Designing a nanobody against a Clostridiaceae nucleotidyltransferase

One aspartate stood out at this site, accepting both a hydrogen bond and a salt bridge from the starting nanobody. It belonged to our target, a nucleotidyltransferase family protein from Clostridiaceae. Every structure and outcome here was computed, so treat them as reasonable guesses, not measurements.

The target: MQLINQLKEKRNEIHRIAKLYGVVKLCLFGSVVREEDNENSDVDFLVEFEEGRTLFDLIRLKQDLESLLNKPVDVVTEKSLHPLLREKIEIEAVQI

The starting binder: EVQLVESGGGLVQAGGSLRLSCVASGITFKNAPMAWYRQPPGNERDWVATIYKKITVYADSVKGRFTVSRDNAKNTLYLQMNSLEPEDTATYYCWDALSEIWGQGTLVTVSS

Co-folded model of the target and the binder:
Amino acid sequence: MQLINQLKEKRNEIHRIAKLYGVVKLCLFGSVVREEDNENSDVDFLVEFEEGRTLFDLIRLKQDLESLLNKPVDVVTEKSLHPLLREKIEIEAVQI
Amino acid sequence: EVQLVESGGGLVQAGGSLRLSCVASGITFKNAPMAWYRQPPGNERDWVATIYKKITVYADSVKGRFTVSRDNAKNTLYLQMNSLEPEDTATYYCWDALSEIWGQGTLVTVSS
């Protein structure tokens, strides 16, 4: 089963964890969305946090998603990306 | 606490090269977006380059001459600057996009 489909099957659990840390928008991007992933690929999330959230929330979200998925997880926010980089990522981003 | 310390600046003749380093200490995310900025004397801080994982983007003024890279094992961000011009004279800062922390800066002076 492809990784993207496994992520879709765990959608409810992913959203539960994300909500704990104040995530208001959650997208996938990177090799998983392009279906170019392998056993060593990270799962890349683009997130938007509600006001008042800190780097601590991002760290915990990453850790909990890694525990759920048993794969490396990268978490990045739209505001942490330079506009040129953001443009490249948002073209492929898929809301989950 | 996260700290960023730049080094490698100095005086170089036009056409020369320098390699800047930015060492992160404290907590650093392995794949966090990181950037170089520069502040020419008497001017505002300008974006130079950003790296996220294997993706790099550059300001038009440095494209083809500068290369940003990172060594996650050493928590170090690099800026290789080639074909330097007097207009590249500035204090160069590294920046960690997730923590929003700036380094102290390293001065690059390019003489003609």

Numbering ran sequentially along each chain, without an antibody scheme. That aspartate was the target's Asp74, with Asp42 and Asp44 nearby and a largely hydrophobic surface alongside. Each candidate was built from, and compared with, the best design so far, which I'll call the reference.

1. We began with Y52W and A97D, which were predicted to weaken affinity greatly. The binder's Tyr52 in CDR2 had rested against target Phe29, Val76, Leu85 and Ile89, and its Ala97 in CDR3 against target Ser80. Now no reliable pose emerged. Either the larger ring or the new charge could have been responsible.

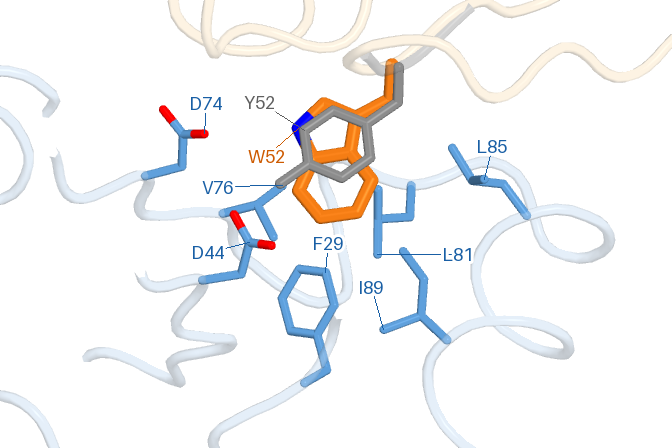
Y52W overlaid on the reference pose near target Phe29, Val76 and Ile89, with old side chains gray, new ones orange and target residues blue. Only one of the repeated predictions is pictured each time, with dashes for its possible hydrogen bonds; the text goes by what most predictions agree on, which may be fewer bonds.

2. Introducing I27W and L98F improved predicted binding, and this became the reference. In CDR1, Ile27 had made no lasting contact, while Trp27 grazed target Leu55. In CDR3, Leu98 had only brushed the surface, whereas Phe98 settled against target Leu55, Leu58, Val76 and Ser80. The larger hydrophobic groups probably filled space better, though their contributions were not separated.

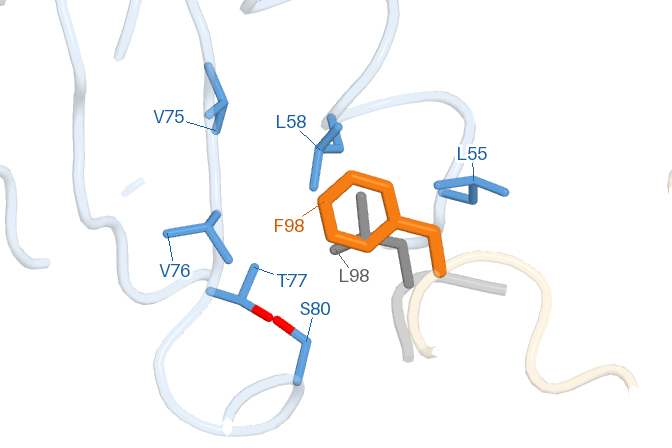
L98F beside target Leu55, Leu58, Val76 and Ser80.

3. F29I with P33Y brought a large predicted loss of affinity. In the binder's CDR1, Phe29 had touched target Ile59, and Pro33 had sat against Val76, Ser80 and Leu81. The candidate had no dependable pose, leaving either mutation suspect.

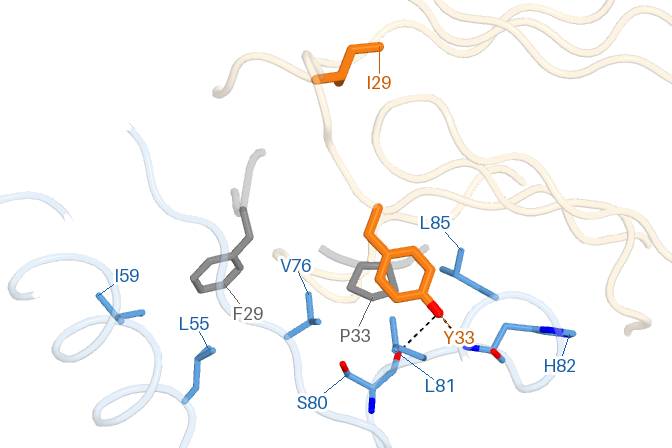
P33Y and F29I near target Ile59, Val76, Ser80 and Leu81.

4. Y52T with F98R was likely very detrimental to binding. Both binder rings had lain on mostly hydrophobic surface, sharing target Val76, and without them the complex could not be placed confidently. Threonine offered less surface, while arginine presumably brought charge toward the target's leucines.

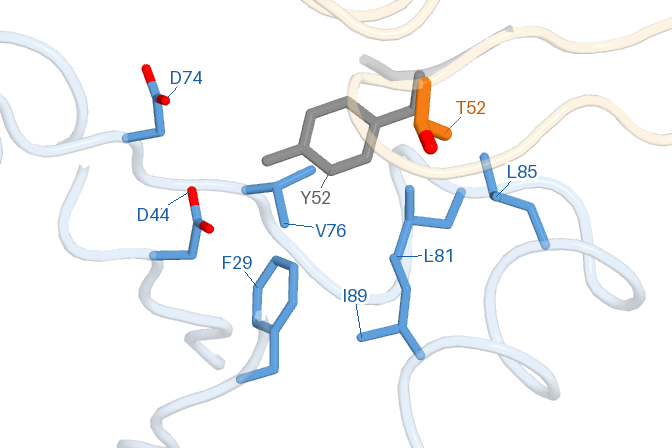
Y52T overlaid on the reference pose near target Phe29, Val76 and Ile89.

5. I55R, in CDR2, raised predicted affinity and was carried forward. Isoleucine had touched target Leu85 and Ile89. Arginine kept those, reached target Phe29 and formed a salt bridge with Glu92, while the binder's Tyr52 shifted from Leu85 to Leu81. A long chain that packed and then presented a charge apparently outweighed repulsion from nearby target Arg34.

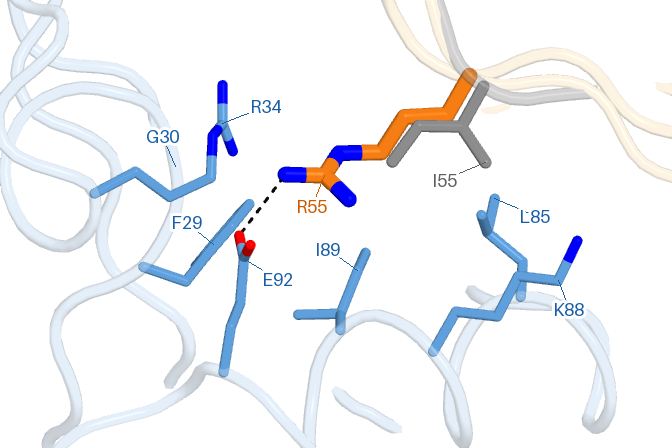
I55R among target Phe29, Arg34, Leu85, Ile89 and Glu92.

6. Introducing K53R and R55I severely impaired predicted binding. In CDR2, Arg53 kept the lysine's salt bridges to target Asp42, Asp44 and Asp74, but no longer packed against Asp74, and the binder's Asn31 lost its hydrogen bond there, although Tyr52 gained one. Ile55 retained only target Leu85. Preserving the charge at 53 was not enough for this pair.

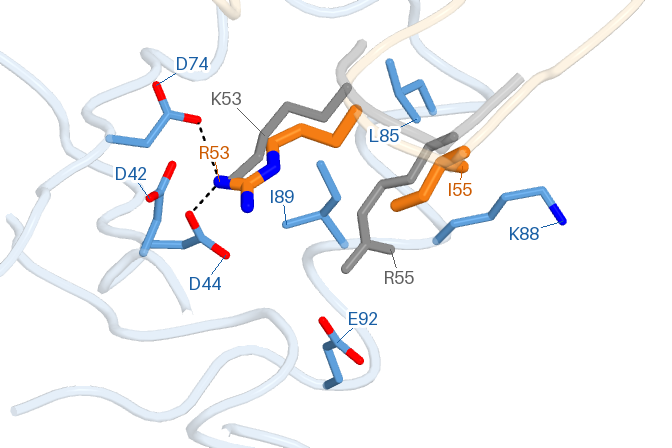
R55I and K53R near target Asp42, Asp44, Asp74, Leu85 and Glu92.

7. R55I with F98L gave a predicted drop in affinity. Ile55 gave up target Phe29, Ile89 and Glu92, and Leu98 held only Val76, releasing Leu55, Leu58 and Ser80. Both reversions shrank the interface, so either may have mattered.

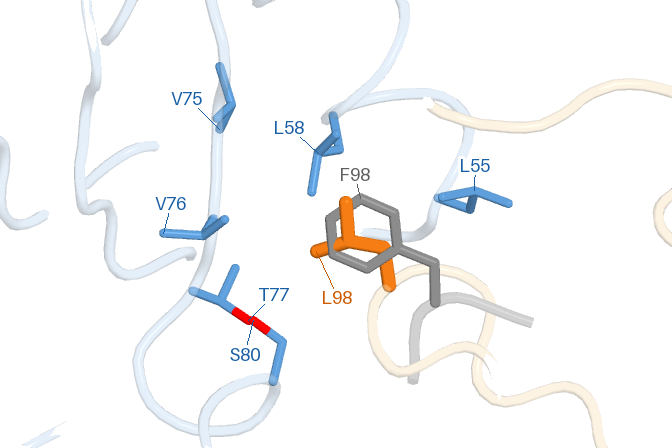
F98L beside target Leu55, Leu58, Val76 and Ser80.

8. K53G with A97S was expected to harm binding greatly. The binder's Lys53 had paired with the target's aspartate cluster and Ala97 had touched Ser80, but no credible pose remained. I suspect the missing positive charge, although the serine was never tested alone.

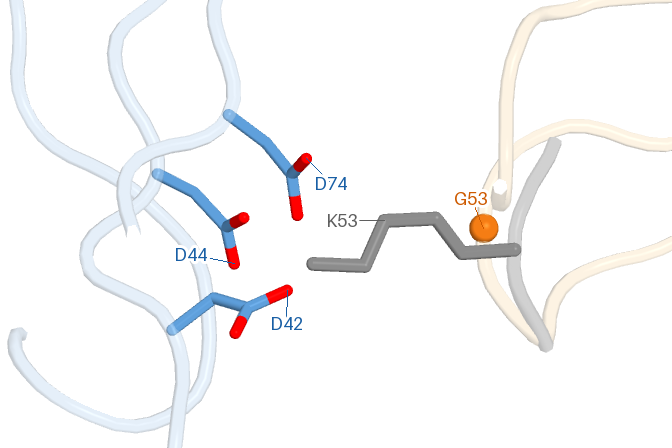
K53G overlaid on the reference pose beside target Asp42, Asp44 and Asp74.

9. A97P alone weakened predicted affinity. Proline still touched target Ser80, but the binder's Asn31 and Lys53 lost their bonds to Asp74, and Phe98 left Val76. New contacts, from binder Tyr52 to Asp74, Val57 to His82 and Phe98 to Thr54, did not compensate. Proline's constrained backbone may have shifted how the loops sat.

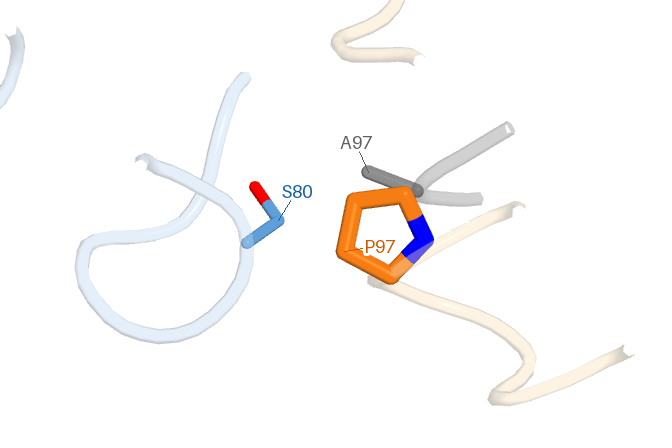
A97P beside target Ser80.

10. Introducing F29M and Y52E sharply reduced predicted binding. The binder's Phe29 had covered target Leu55 and Ile59, and Tyr52 had met target Phe29, Val76, Leu81 and Ile89. No trustworthy pose was found. Glutamate seemed poorly suited to a hydrophobic patch beside aspartates, though methionine's role was unresolved.

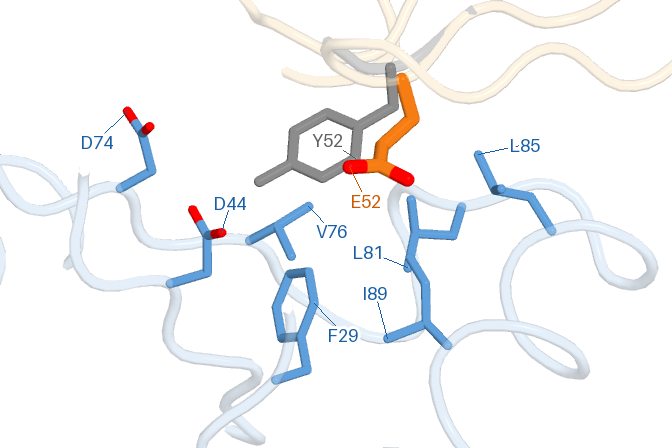
Y52E overlaid on the reference pose near target Phe29, Asp74, Val76 and Leu81.

11. P33Y by itself produced a large predicted affinity loss. The binder's proline had nestled against target Val76, Ser80 and Leu81, and tyrosine left no convincing pose. This mutation was thus sufficient to do the damage, perhaps by crowding the site or reshaping CDR1.

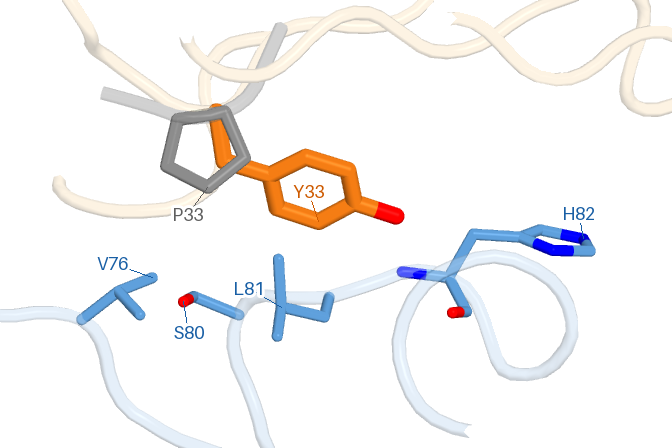
P33Y overlaid on the reference pose near target Val76, Ser80, Leu81 and His82.

12. Y58R with A97L was likely far worse for binding. The binder's Tyr58, in CDR2, had only skimmed target Leu84, while Ala97 sat against Ser80. The new pose was uncertain. Leucine may have been too bulky there, but arginine could not be cleared.

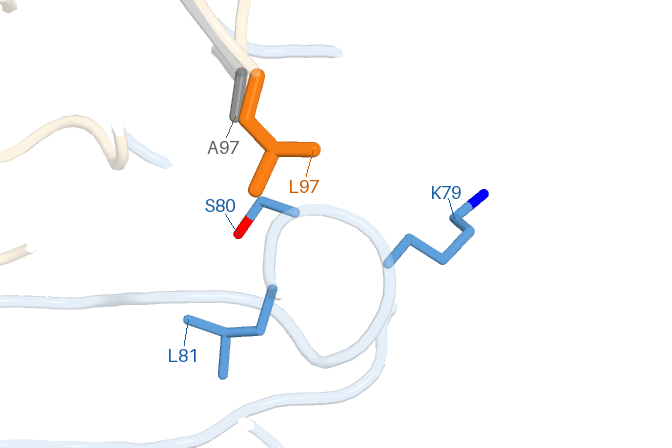
A97L overlaid on the reference pose near target Lys79, Ser80 and Leu81.

13. F29L with Y52E greatly weakened predicted affinity. The binder again lost the rings facing target Leu55 and Ile59 and the Val76 patch, and again lacked a reliable pose. Leucine at 29 rescued the glutamate candidate no better than methionine had.

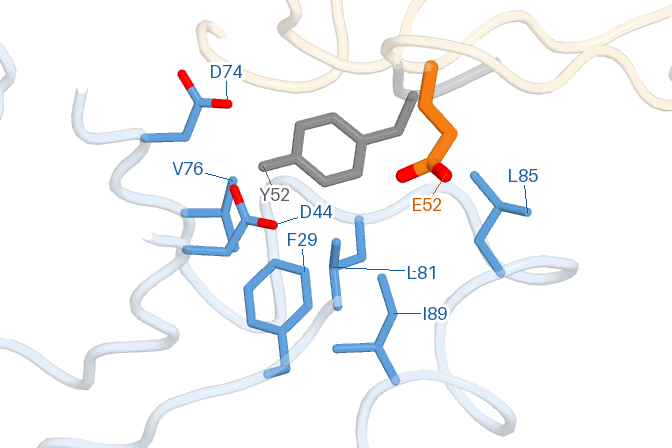
Y52E near target Phe29, Asp74, Val76 and Leu81.

14. Introducing F29Y and S99A improved predicted binding, giving a new reference. The binder's Tyr29 kept target Ile59, exchanged Leu55 for Leu58 and Lys62, and hydrogen-bonded to Asp74. Its Tyr52 also bonded to Asp74, while Lys53 lost that salt bridge. Position 99, in CDR3, made no lasting contact either way. A ring with a hydroxyl plausibly suited this border between hydrophobic and acidic surface, but an indirect effect of alanine remained possible.

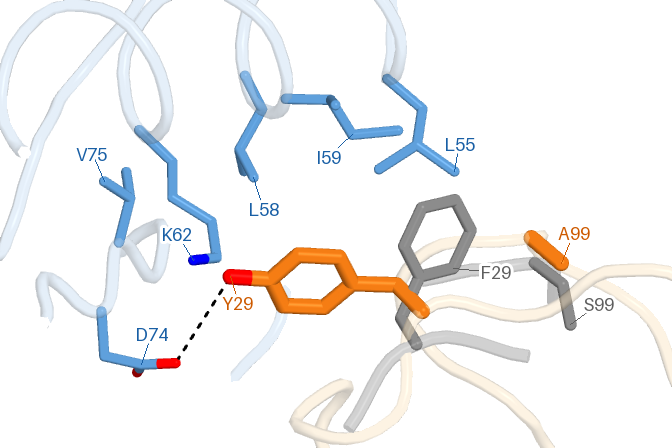
F29Y and S99A with target Leu58, Ile59, Lys62 and Asp74.

15. N31L with Y52I brought a steep predicted fall in affinity. The binder's Asn31, in CDR1, and Tyr52 had both hydrogen-bonded to target Asp74. Neither replacement side chain could do so, and no secure pose emerged. Hydrophobic character alone apparently did not suffice at this pair of positions.

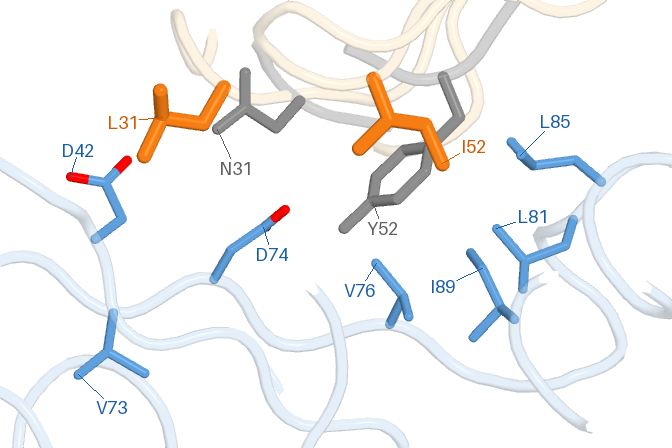
Y52I and N31L near target Asp74, Val76 and Leu81.

16. R55I, now alone, was likely detrimental to binding. Isoleucine kept target Leu85 and Ile89 but lost Phe29 and Glu92. Elsewhere, the binder's Tyr29 bonded to the Val75 backbone, Tyr52 regained Leu85 and Lys53 regained its Asp74 salt bridge. Those gains fell short, supporting the value of arginine's reach and charge.

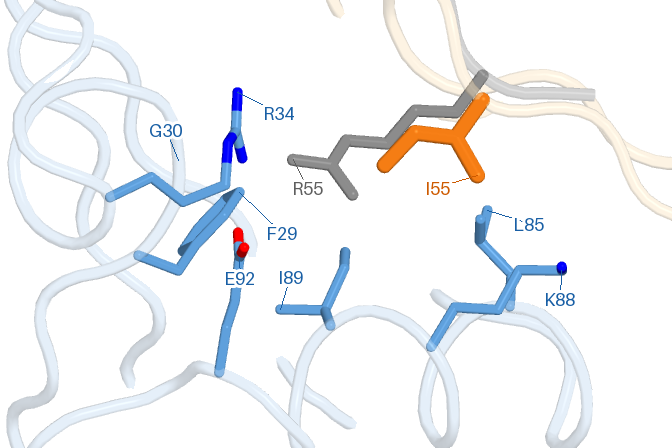
R55I among target Phe29, Arg34, Leu85, Ile89 and Glu92.

17. R55K with F98W was predicted to weaken affinity greatly. Lysine preserved the salt bridge to target Glu92 and the packing on Leu85 and Ile89, still near Arg34, but missed Phe29. Tryptophan kept target Leu55 and Leu58 but lost Val76 and Ser80. These modest changes did not fully explain so large a drop.

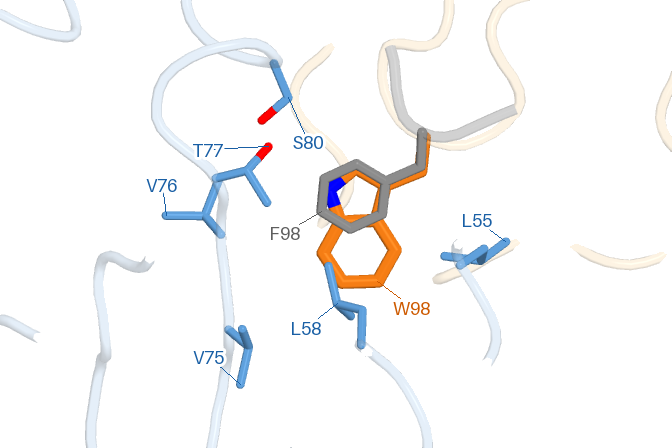
F98W beside target Leu55, Leu58, Val76 and Ser80.

18. Introducing Y29D and Y52M badly impaired predicted binding. Both binder tyrosines had combined packing with a hydrogen bond to target Asp74, and without them no pose was dependable. Aspartate may have been repelled by Asp74, while methionine offered neither ring nor hydroxyl.

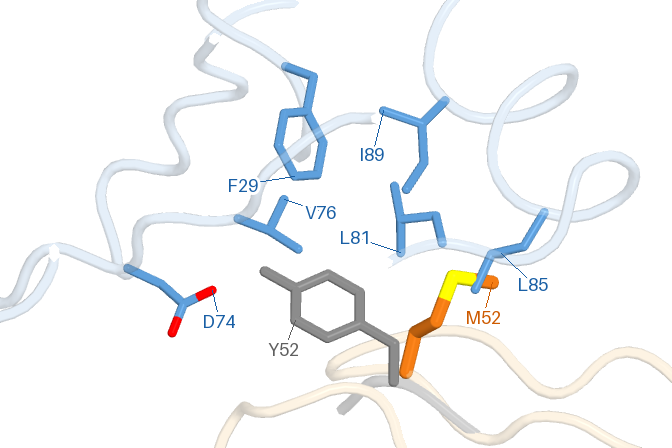
Y52M overlaid on the reference pose near target Phe29, Asp74, Val76 and Leu81.

19. W27T with R55G gave a large predicted affinity loss. Trp27 had by now packed against target Leu55 and Ile59, whereas threonine touched Phe56 instead. Glycine merely grazed target Leu85. The binder's Asn31 also left Asp74, and framework Trp47 left Leu84. Fresh contacts with target Val75, Asp74 and His82 apparently could not replace what was lost.

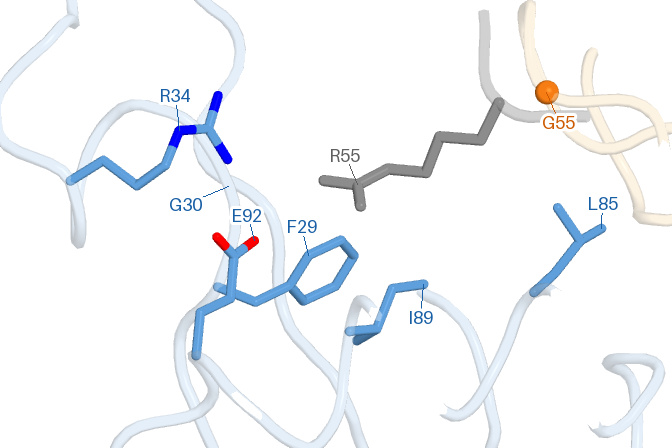
R55G near target Phe29, Leu85, Ile89 and Glu92.

The best design was therefore candidate 14, carrying I27W, F29Y, I55R, L98F and S99A. It was predicted to bind far better than the start, with a confidently modelled interface.

Its sequence: EVQLVESGGGLVQAGGSLRLSCVASGWTYKNAPMAWYRQPPGNERDWVATIYKKRTVYADSVKGRFTVSRDNAKNTLYLQMNSLEPEDTATYYCWDAFAEIWGQGTLVTVSS

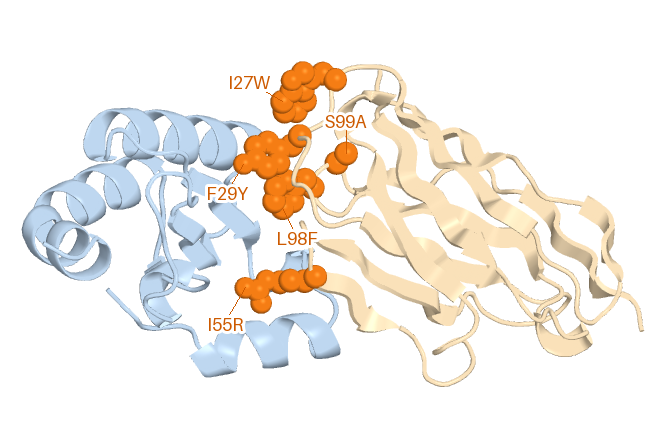
The final complex, with the target pale blue, the binder pale orange and side chains differing from the start as orange spheres.

So what did this target want? The predictions favored aromatic binder residues, Trp27, Tyr29 and Phe98, over the target's Leu55, Leu58 and Ile59. They favored hydrogen-bond donors, Tyr29, Asn31 and Tyr52, around target Asp74, with Lys53 answering Asp42 and Asp44. Tyr52 also covered the Val76 patch, and every candidate replacing it fared far worse, though always with a second mutation. At binder position 55, they favored arginine, lying along hydrophobic surface to reach target Glu92.

Near target Ser80, the predictions favored keeping the compact Pro33 and Ala97. The binder's Trp47, Thr50 and Val57 completed the interface around target His82, Leu84, Leu85 and Lys88, but were never varied. The clearest things to avoid were tyrosine at 33, proline at 97 and isoleucine at 55, each predicted to cost affinity on its own. Paired mutations also argued, less directly, against acidic residues at 29 or 52, and against assuming that lysine and arginine, or one aromatic ring and another, were interchangeable.